# Substitutions in an antibody Fv designed against a molybdopterin synthase sulfur carrier subunit

The starting design is an antibody Fv directed at the sulfur carrier subunit of bacterial molybdopterin synthase. All structures and effects on binding are computed estimates, not measurements.

Target sequence: MRLKVKLFASLTRFAPGGQSAGIAFEMDVPEGASLADVAELLRLPAEEIKIAYVNARAQQLDWQLQDDDEIGYFPPVGGG

Starting design: VH: QVQLQESGPGLVKPSETLSLTCTVSGFSLSLYNSHWVRQAPGKGLEWLGVINFFGRTDYNTPFTSRLTISVDTSKNQFSLKLSSVTAADTAVYYCARGFASSLEHWGQGTLVTVSS VL: EIVLTQSPDFQSVTPKEKVTITCRASQSVSTRLHWYQQKPDQSPKLLIKHASTLESGIPSRFSGSGSGTDFTLTINSLEAEDAATYYCQQTYNWPYTFGQGTKLEIK

Folding the sequences together gives this model.
């Protein structure tokens, strides 16, 4: 299945070509993949994911994705 | 049926480059992470590194200066090059398919001996 | 680097007994901990993923538990074919690391 993916803030360093400013990219994943599975395919550190979205709604990382879903990952914000 | 097969020279001279290829069938490399793991004779497993579908790599710390992993999805192959080898690099080398980093399918392994 | 320490290094066991193997991480790995079985002259085989999820085709006598730093692999009724070396692996942070292994032998 094919997804549209956007990475935000510090997570943009994990995008293809190290894209900045949250530019969306497309990727293929196995059928039945979850948000957590895609994060691991992208090599996103688990500790750096605060919020994930599917089609503009926040979802838990075990959420199962569907073809053409638009997803995004945000890191923690805060002092540190 | 998912298969991975390591290939390359079984004997490499010290200071030269160890080069291995993993050929896969039954799945697309563009959907999974591709890993190399080795095991010195009588020793435990050592993770070497990973490459994803667009070429992002992560290497184990001792190997960052010597290891190159590459992928060619059109050939169903990914490869390992380890430069400046010594006898300490003698091991069975495994390629493996990772989904979400758990290594669910492994090749049969190939022994590489580093000897003059 | 996250170090995984297994205990024991070696255990001689009697068939039908319950066996436990522990894996301790030097820092939290959440549930990103996996267990592999390796029989002599074979490739490793995934048994348990994400601390407690049994891989398809693995007998139900195997189970895993734990989170954070302390993890356990359990074989509830050991069979002769379970003689092997067992490894834990963390995938919480790179470099990914394996435990040193636990070898089980049959008495």
């Amino acid at each position: 299945m094919r997804l549209k993916v956007k990475l935000f803030a510090s997570l943009t360093r994990f995008a293809p070509g190290g894209q900045s400013a949250g530019i969306a990219f497309e990727m293929d994943v196995p059928e039945g993949a979850s948000l957590a599975d895609v994060a691991e395919l992208l090599r996103l550190p688990a500790e750096e994911i605060k919020i994930a979205y599917v089609n503009a709604r926040a979802q838990q990382l075990d959420w199962q994705l569907q073809d053409d879903d638009e997803i995004g990952y945000f890191p923690p914000v805060g002092g540190g | 049926q998912v298969q991975l097969q390591e290939s390359g020279p079984g004997l490499v001279k010290p200071s030269e480059t160890l080069s291995l290829t993993c050929t896969v069938s039954g799945f697309s490399l563009s959907l999974y992470n591709s890993h190399w793991v080795r095991q010195a004779p009588g020793k435990g497993l050592e993770w070497l590194g990973v490459i994803n579908f667009f070429g992002r790599t992560d290497y184990n710390t001792p190997f960052t200066s010597r290891l190159t992993i590459s992928v060619d999805t059109s050939k169903n192959q990914f490869s390992l090059k380890l430069s400046s080898v010594t006898a300490a690099d003698t091991a069975v080398y495994y390629c493996a398919r990772g989904f979400a980093s758990s290594l669910e399918h492994w090749g049969q392994g190939t022994l590489v001996t580093v000897s003059s | 680097e996250i170090v995984l320490t297994q205990s024991p290094d070696f255990q001689s066991v009697t068939p039908k007994e319950k066996v436990t193997i522990t894996c301790r991480a030097s820092q939290s790995v959440s549930t990103r901990l996996h267990w592999y079985q390796q029989k002599p002259d074979q490739s490793p085989k995934l048994l348990i993923k994400h601390a407690s999820t049994l891989e398809s085709g693995i007998p139900s006598r195997f189970s895993g538990s734990g989170s954070g730093t302390d993890f356990t692999l359990t074989i509830n009724s050991l069979e002769a074919e379970d003689a092997a070396t067992y490894y834990c692996q963390q995938t919480y942070n790179w470099p990914y690391t394996f435990g040193q292994g636990t070898k089980l032998e049959i008495k």

Residues are numbered sequentially along each chain. The heavy chain forms most of the starting interface. Its Leu31 and Tyr32 cover the target's Asp28 to Pro30 segment, its Phe99 lies against target Pro30, Ala33, Asp37 and Leu41, and its Asn33 hydrogen-bonds to the backbone of target Glu40. Heavy-chain Phe54 and Arg56 cover target Phe14 to Pro16. Salt bridges join heavy-chain Asp58 to target Arg43 and light-chain Arg32 to target Glu40.

Each variant is made from, and compared with, the parent sequence, meaning the best design so far.

## Heavy-chain Phe53Asp + Ala100Arg

Heavy-chain Phe53, in CDR-H2, grazes target Met27, while Ala100, in CDR-H3, just reaches target Asp37 and Glu40. When Phe53Asp + Ala100Arg is applied, binding is predicted to weaken greatly. No reliable bound structure emerges. Arginine might seem suited to the acidic residues nearby, but its bulk, or an aspartate beside nonpolar methionine, could be costly. The two effects cannot be separated.

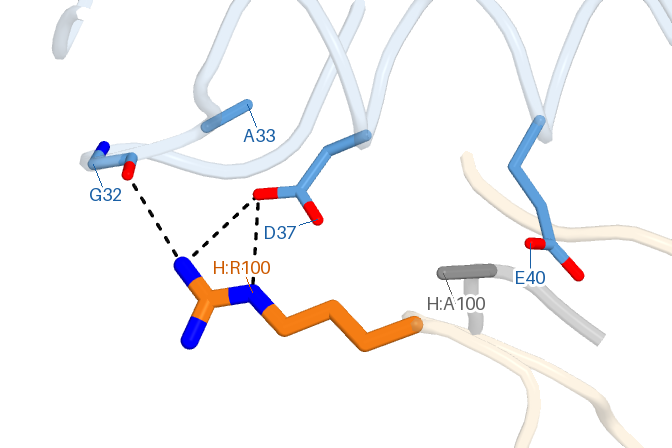
Heavy-chain Ala100Arg, with the old side chain in gray, the new one in orange, and target Gly32, Ala33, Asp37 and Glu40 in blue. The close-ups each come from a single predicted structure, whose polar contacts are dashed; the text counts only contacts that most of the models share.

## Heavy-chain Arg56Leu

Heavy-chain Arg56, in CDR-H2, rests against target Phe14. Arg56Leu is predicted to be a strongly affinity-reducing change. The binder can no longer be placed with confidence. Although leucine can pack against a phenyl ring, this site probably needs arginine's reach or its charged, hydrogen-bonding tip.

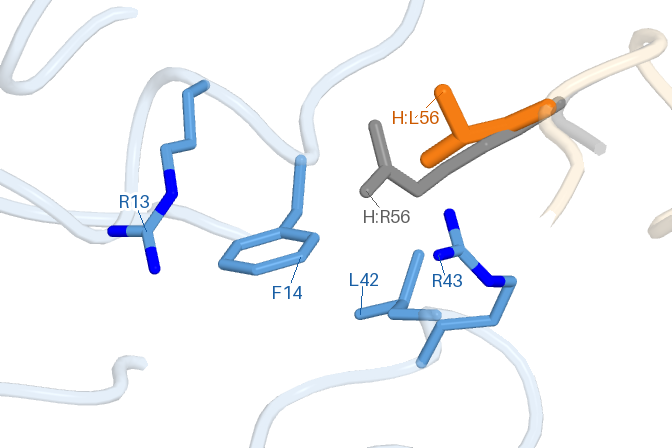
Heavy-chain Arg56Leu with target Arg13, Phe14, Leu42 and Arg43.

## Heavy-chain Phe99Asn

Heavy-chain Phe99, in CDR-H3, spans target Pro30, Ala33, Asp37 and Leu41. With Phe99Asn, the binder is expected to hold the target less tightly. Its position becomes uncertain, plausibly because a small polar amide cannot cover this mostly nonpolar patch as the ring does.

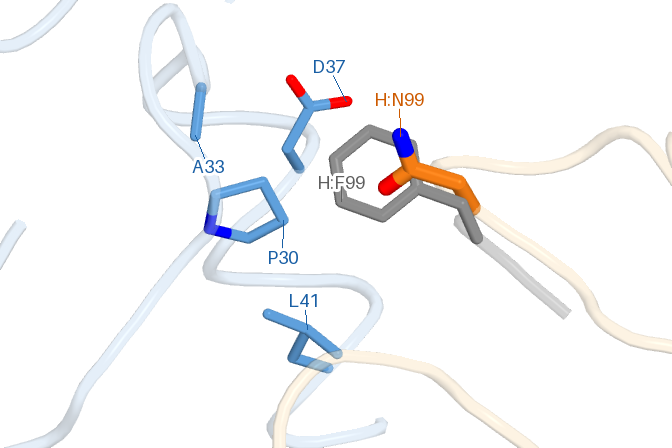
Heavy-chain Phe99Asn with target Pro30, Ala33, Asp37 and Leu41.

## Heavy-chain Tyr32Leu

Heavy-chain Tyr32, in CDR-H1, lies on Pro30 in a target loop. The Tyr32Leu variant is predicted to engage the target far less strongly than the parent sequence does. It yields no dependable complex. Aromatic rings stack well on proline, and branched leucine probably cannot supply the same flat face.

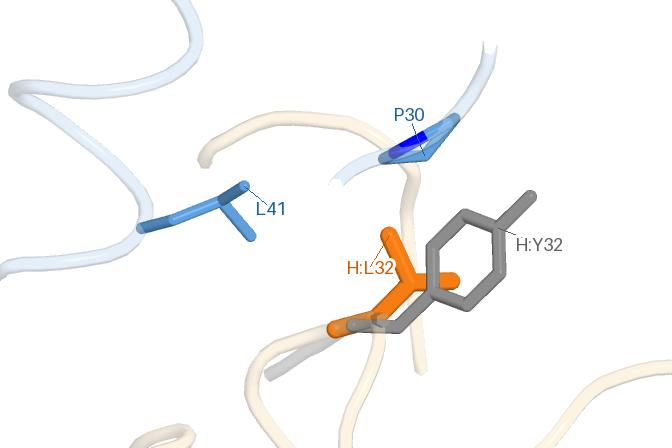
Heavy-chain Tyr32Leu, overlaid on the parent's pose, with target Pro30 and Leu41.

## Light-chain Trp94Glu

Light-chain Trp94, in CDR-L3, makes only glancing contact with target Arg43. When Trp94Glu is modeled, the complex is stabilized, and this variant becomes the parent sequence.

Glu94 forms a salt bridge with target Arg43, and this charge pairing likely explains the gain. Neighboring contacts also adjust. Heavy-chain Asn33 trades its hydrogen bond to the target Glu40 backbone for bonds to target Arg43 and the Leu41 backbone. Light-chain His50 gains a hydrogen bond to target Glu40, while heavy-chain Leu31 leaves target Pro30.

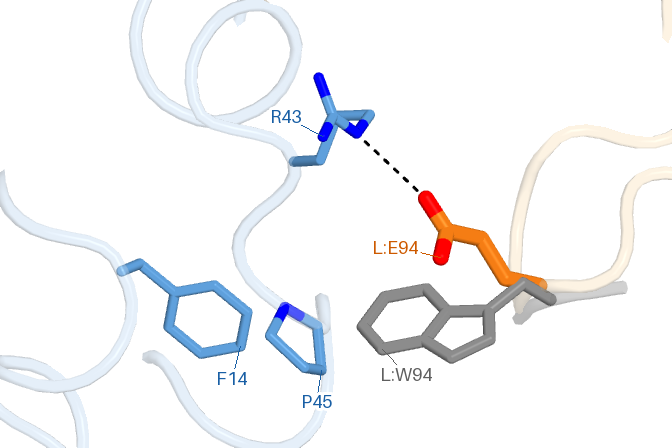
Light-chain Trp94Glu with target Phe14, Arg43 and Pro45.

## Heavy-chain Asn52Tyr

Heavy-chain Asn52, in CDR-H2, brushes target Arg43. After Asn52Tyr, predicted binding deteriorates sharply. No trustworthy arrangement is found, so the cause is uncertain, but there may be too little room for a ring beside that arginine.

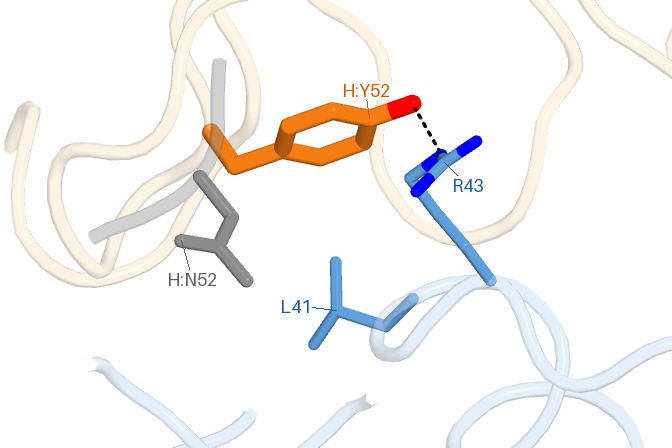
Heavy-chain Asn52Tyr with target Leu41 and Arg43.

## Light-chain Glu55Gln + Glu94Trp

Light-chain Glu55, in CDR-L2, has no consistent target contact, whereas Glu94 pairs with target Arg43. When Glu55Gln + Glu94Trp is applied, contact with the target is expected to weaken greatly. Gln55 stays out of contact, and the restored tryptophan leans on target Arg43 without balancing its charge. Loss of the salt bridge is a likely cause, in line with Trp94Glu alone, although Glu55Gln may add to the decline.

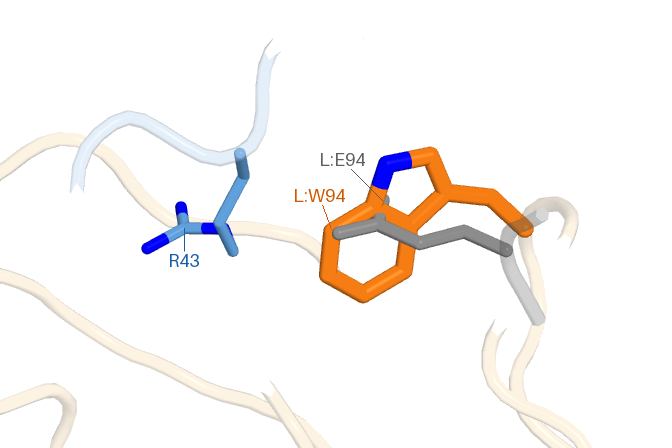
Light-chain Glu94Trp with target Arg43.

## Heavy-chain Val50Tyr + Phe53Val

In the parent's CDR-H2, heavy-chain Val50 contacts target Arg43, and Phe53 now rests on target Met27. Val50Tyr + Phe53Val is computed to be an affinity-reducing change.

Tyr50 scarcely reaches target Arg43, Val53 has no stable partner, and the binder shifts. Heavy-chain Phe54 moves from target Ala15 to Met27 and Leu42, and heavy-chain Asn33 loses its hydrogen bonds to the target. Either added bulk at position 50 or lost packing at position 53 could be responsible.

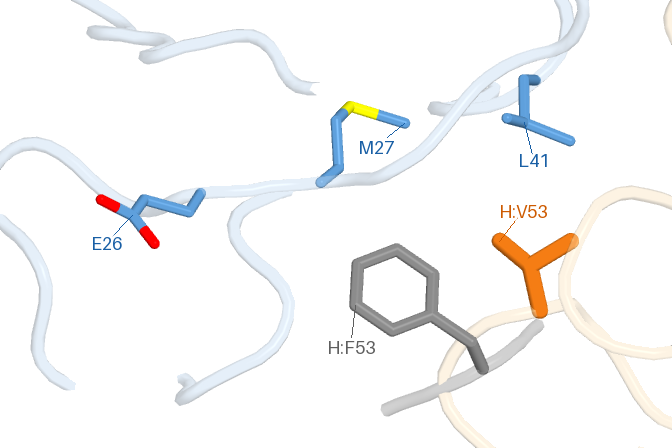
Heavy-chain Phe53Val with target Glu26, Met27 and Leu41.

## Heavy-chain Arg56Trp + Phe99Leu

Heavy-chain Arg56 now lies on target Phe14 and makes backbone-mediated hydrogen bonds with target Leu42 and Arg43, despite the latter's like charge. Heavy-chain Phe99 covers target Pro30, Asp37 and Leu41. With Arg56Trp + Phe99Leu, the binder is predicted to bind far less tightly. Its placement is unresolved. Any relief of charge repulsion is apparently outweighed by lost hydrogen bonding or poorer packing, though neither substitution is tested alone.

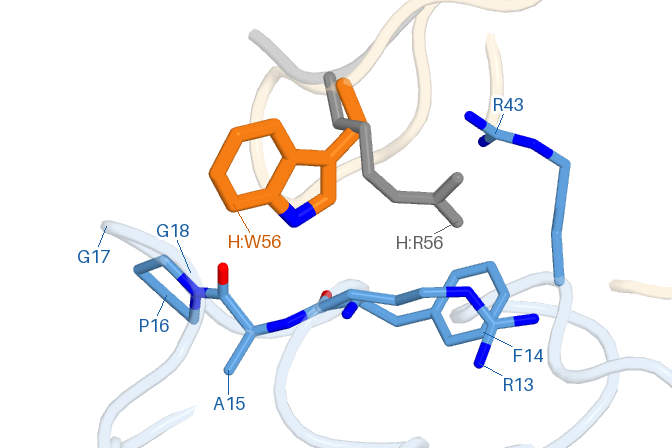
Heavy-chain Arg56Trp, overlaid on the parent's pose, with target Arg13 to Gly18 and Arg43.

## Heavy-chain Tyr32Leu + Arg56Glu

Heavy-chain Tyr32 contacts target Pro30, and heavy-chain Arg56 contacts target Phe14, Leu42 and Arg43. The Tyr32Leu + Arg56Glu variant is expected to engage the target much less strongly than the parent sequence does. No convincing complex results. Tyr32Leu is already damaging alone, so glutamate's own effect is unknown. Offering target Arg43 an opposite charge here does not rescue the design.

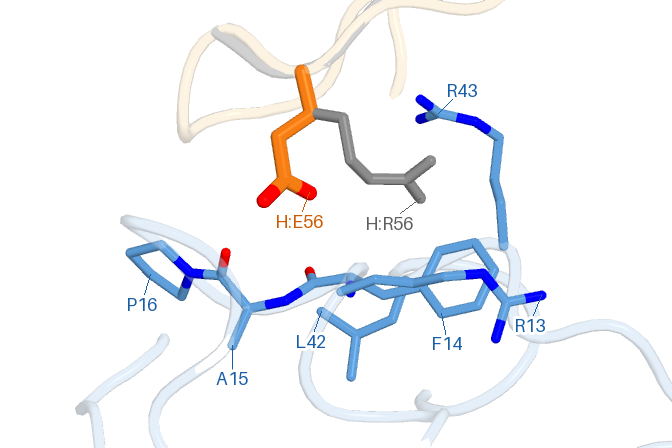
Heavy-chain Arg56Glu, overlaid on the parent's pose, with target Arg13 to Pro16, Leu42 and Arg43.

## Heavy-chain Leu31Met

Heavy-chain Leu31, in CDR-H1, lies along Asp28 and Val29 of a target strand. When Leu31Met is modeled, the complex is stabilized, and the substitution is carried forward. Met31 keeps these contacts and also reaches target Pro30, while light-chain Tyr92 gains a hydrogen bond to target Glu47. The longer, unbranched side chain probably follows the strand's surface more closely.

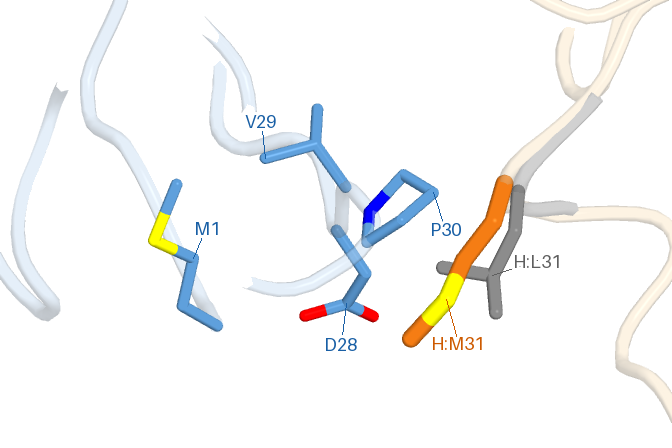
Heavy-chain Leu31Met with target Met1, Asp28, Val29 and Pro30.

## Light-chain Arg32Tyr

Light-chain Arg32, in CDR-L1, lies against Glu40 on a target helix and forms a salt bridge with it. After Arg32Tyr, predicted binding remains comparable, and the parent sequence is kept. Tyr32 contacts target Glu40 and Ala46, while heavy-chain Arg56 loses its backbone hydrogen bond to target Arg43 and heavy-chain Ala100 leaves target Asp37. Either the new packing offsets the losses, or the lost interactions contribute little.

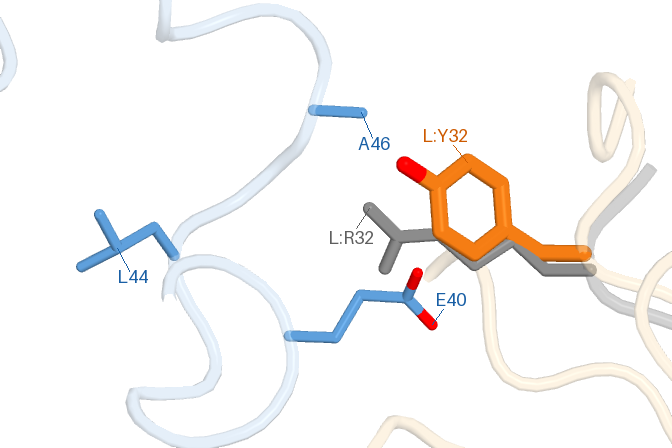
Light-chain Arg32Tyr with target Glu40, Leu44 and Ala46.

## Heavy-chain Thr57Trp

Heavy-chain Thr57, in CDR-H2, only skims target Arg43. When Thr57Trp is applied, binding is predicted to weaken. Trp57 finds no lasting target contact, and heavy-chain Ala100 comes away from target Asp37. The contacts do not clearly explain the result, though the large ring may disturb its own loop.

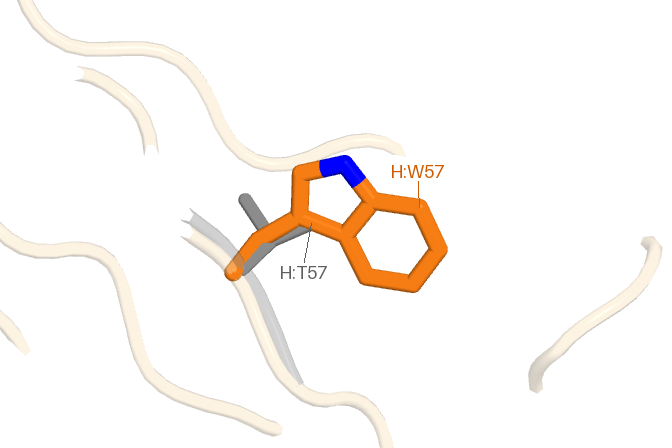
Heavy-chain Thr57Trp, with the parent binder overlaid on the variant's pose and no target residue near enough to draw.

## Light-chain Arg32His

Light-chain Arg32 remains paired with target Glu40 in the parent sequence. Arg32His is predicted to be a roughly affinity-neutral change and is not adopted. His32 still touches target Glu40 but forms no salt bridge. Together with the tyrosine result, this suggests that packing suffices here and the charge pair adds little.

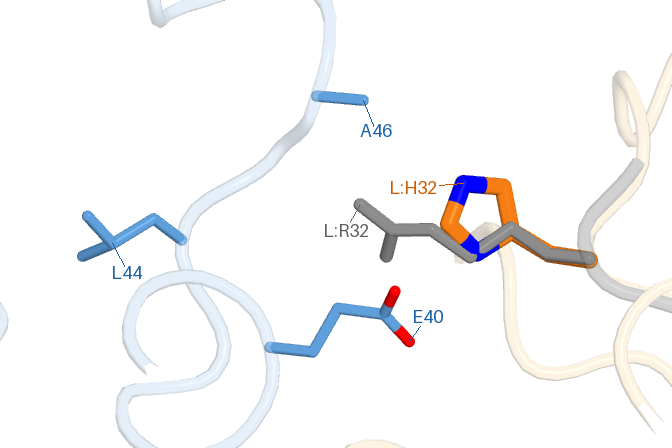
Light-chain Arg32His with target Glu40, Leu44 and Ala46.

## Heavy-chain Asn33Leu + Phe54Tyr

Heavy-chain Asn33, in CDR-H1, hydrogen-bonds to target Arg43 and the Leu41 backbone. Heavy-chain Phe54, in CDR-H2, covers target Ala15 and Pro16. With Asn33Leu + Phe54Tyr, the binder is expected to bind more tightly, and both substitutions enter the parent sequence.

Leu33 nestles against target Glu40 and Leu41. Tyr54 keeps the old ring contacts, adds target Phe14 and Leu42, and hydrogen-bonds to the Phe14 backbone. Heavy-chain Asn52 takes over the bond to the target Leu41 backbone, which may let position 33 turn nonpolar at little cost. Heavy-chain Arg56 moves its hydrogen bonding to the target Arg13 backbone, and heavy-chain Val50 leaves target Arg43. Broader packing with backbone groups still paired is a plausible explanation, but neither substitution can be credited alone.

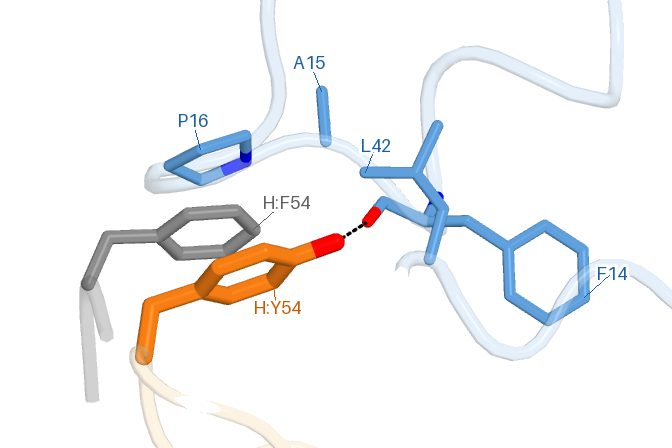
Heavy-chain Phe54Tyr with target Phe14, Ala15, Pro16 and Leu42.

## Heavy-chain Phe53Pro

Heavy-chain Phe53 sits against target Met27. The Phe53Pro variant is predicted to engage the target about as strongly as the parent sequence, which is retained. Pro53 contacts target Leu41 instead, while heavy-chain Tyr54 loses its hydrogen bond to target Phe14 and its contact with Ala15. The new packing may compensate, and an aromatic ring appears dispensable at position 53.

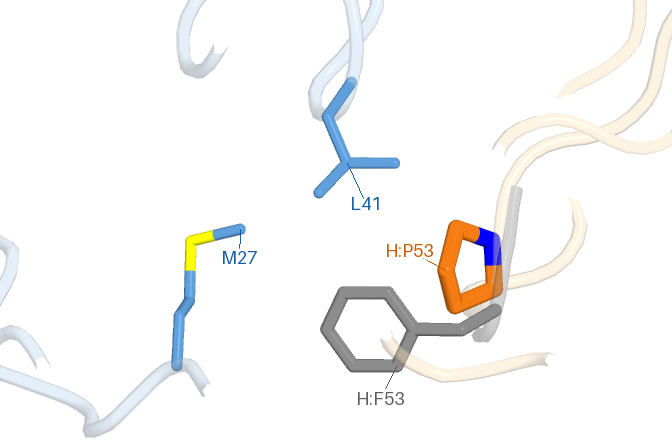
Heavy-chain Phe53Pro with target Met27 and Leu41.

## Light-chain Thr31Ser

Light-chain Thr31, in CDR-L1, has no regular contact with the target. When Thr31Ser is modeled, the complex is essentially unaffected, and the parent sequence stands. Serine also stays clear of the target, so the missing methyl group presumably matters little.

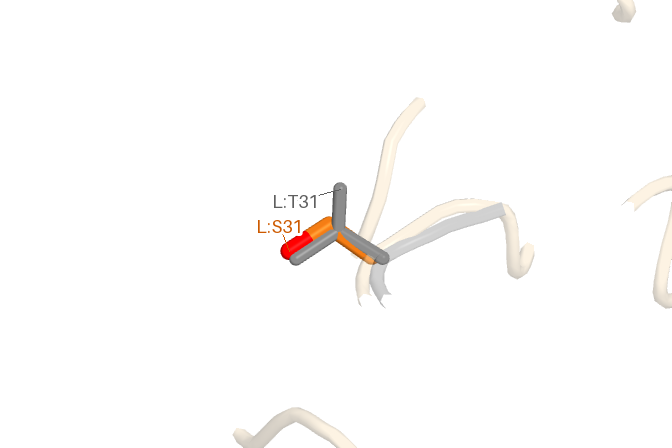
Light-chain Thr31Ser, with no target residue near enough to draw.

## The resulting design and what the target favors

The best design combines heavy-chain Leu31Met + Asn33Leu + Phe54Tyr with light-chain Trp94Glu. It is predicted to bind far better than the starting design, and its interface is modeled with confidence.

Final design: VH: QVQLQESGPGLVKPSETLSLTCTVSGFSLSMYLSHWVRQAPGKGLEWLGVINFYGRTDYNTPFTSRLTISVDTSKNQFSLKLSSVTAADTAVYYCARGFASSLEHWGQGTLVTVSS VL: EIVLTQSPDFQSVTPKEKVTITCRASQSVSTRLHWYQQKPDQSPKLLIKHASTLESGIPSRFSGSGSGTDFTLTINSLEAEDAATYYCQQTYNEPYTFGQGTKLEIK

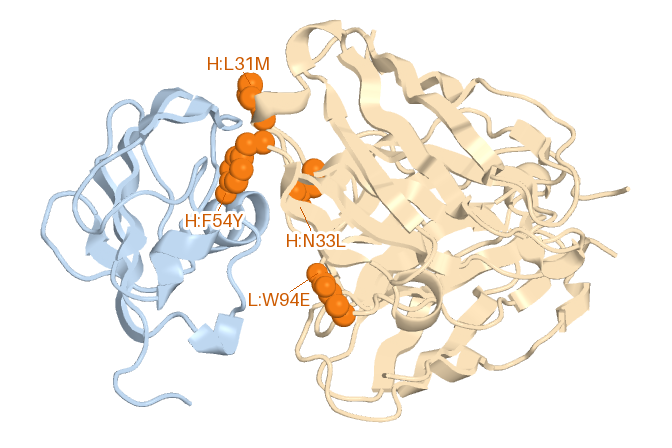
The whole final complex, with the target in pale blue, the binder in pale orange, and side chains that differ from the start as orange spheres.

The predictions favor a binder that surrounds target Pro30 and the nearby helix with aromatic and nonpolar side chains: rings at heavy-chain 32 and 99, and a flexible methionine at heavy-chain 31. They favor acidic partners for target Arg43, supplied by light-chain Glu94 alongside heavy-chain Asp58. Against target Phe14 they favor heavy-chain Arg56, which both packs and hydrogen-bonds. Heavy-chain Leu33 and Tyr54 are favored as a pair, covering target Glu40 to Leu42 and Phe14 to Pro16.

There is latitude at light-chain 32, which accepts tyrosine or histidine, at light-chain 31, which accepts serine, and at heavy-chain 53, which accepts proline. The predictions disfavor giving up the rings of heavy-chain Tyr32 and Phe99, replacing heavy-chain Arg56, removing the charge of light-chain Glu94, or placing large aromatics at heavy-chain 52 and 57, where small polar residues fare better.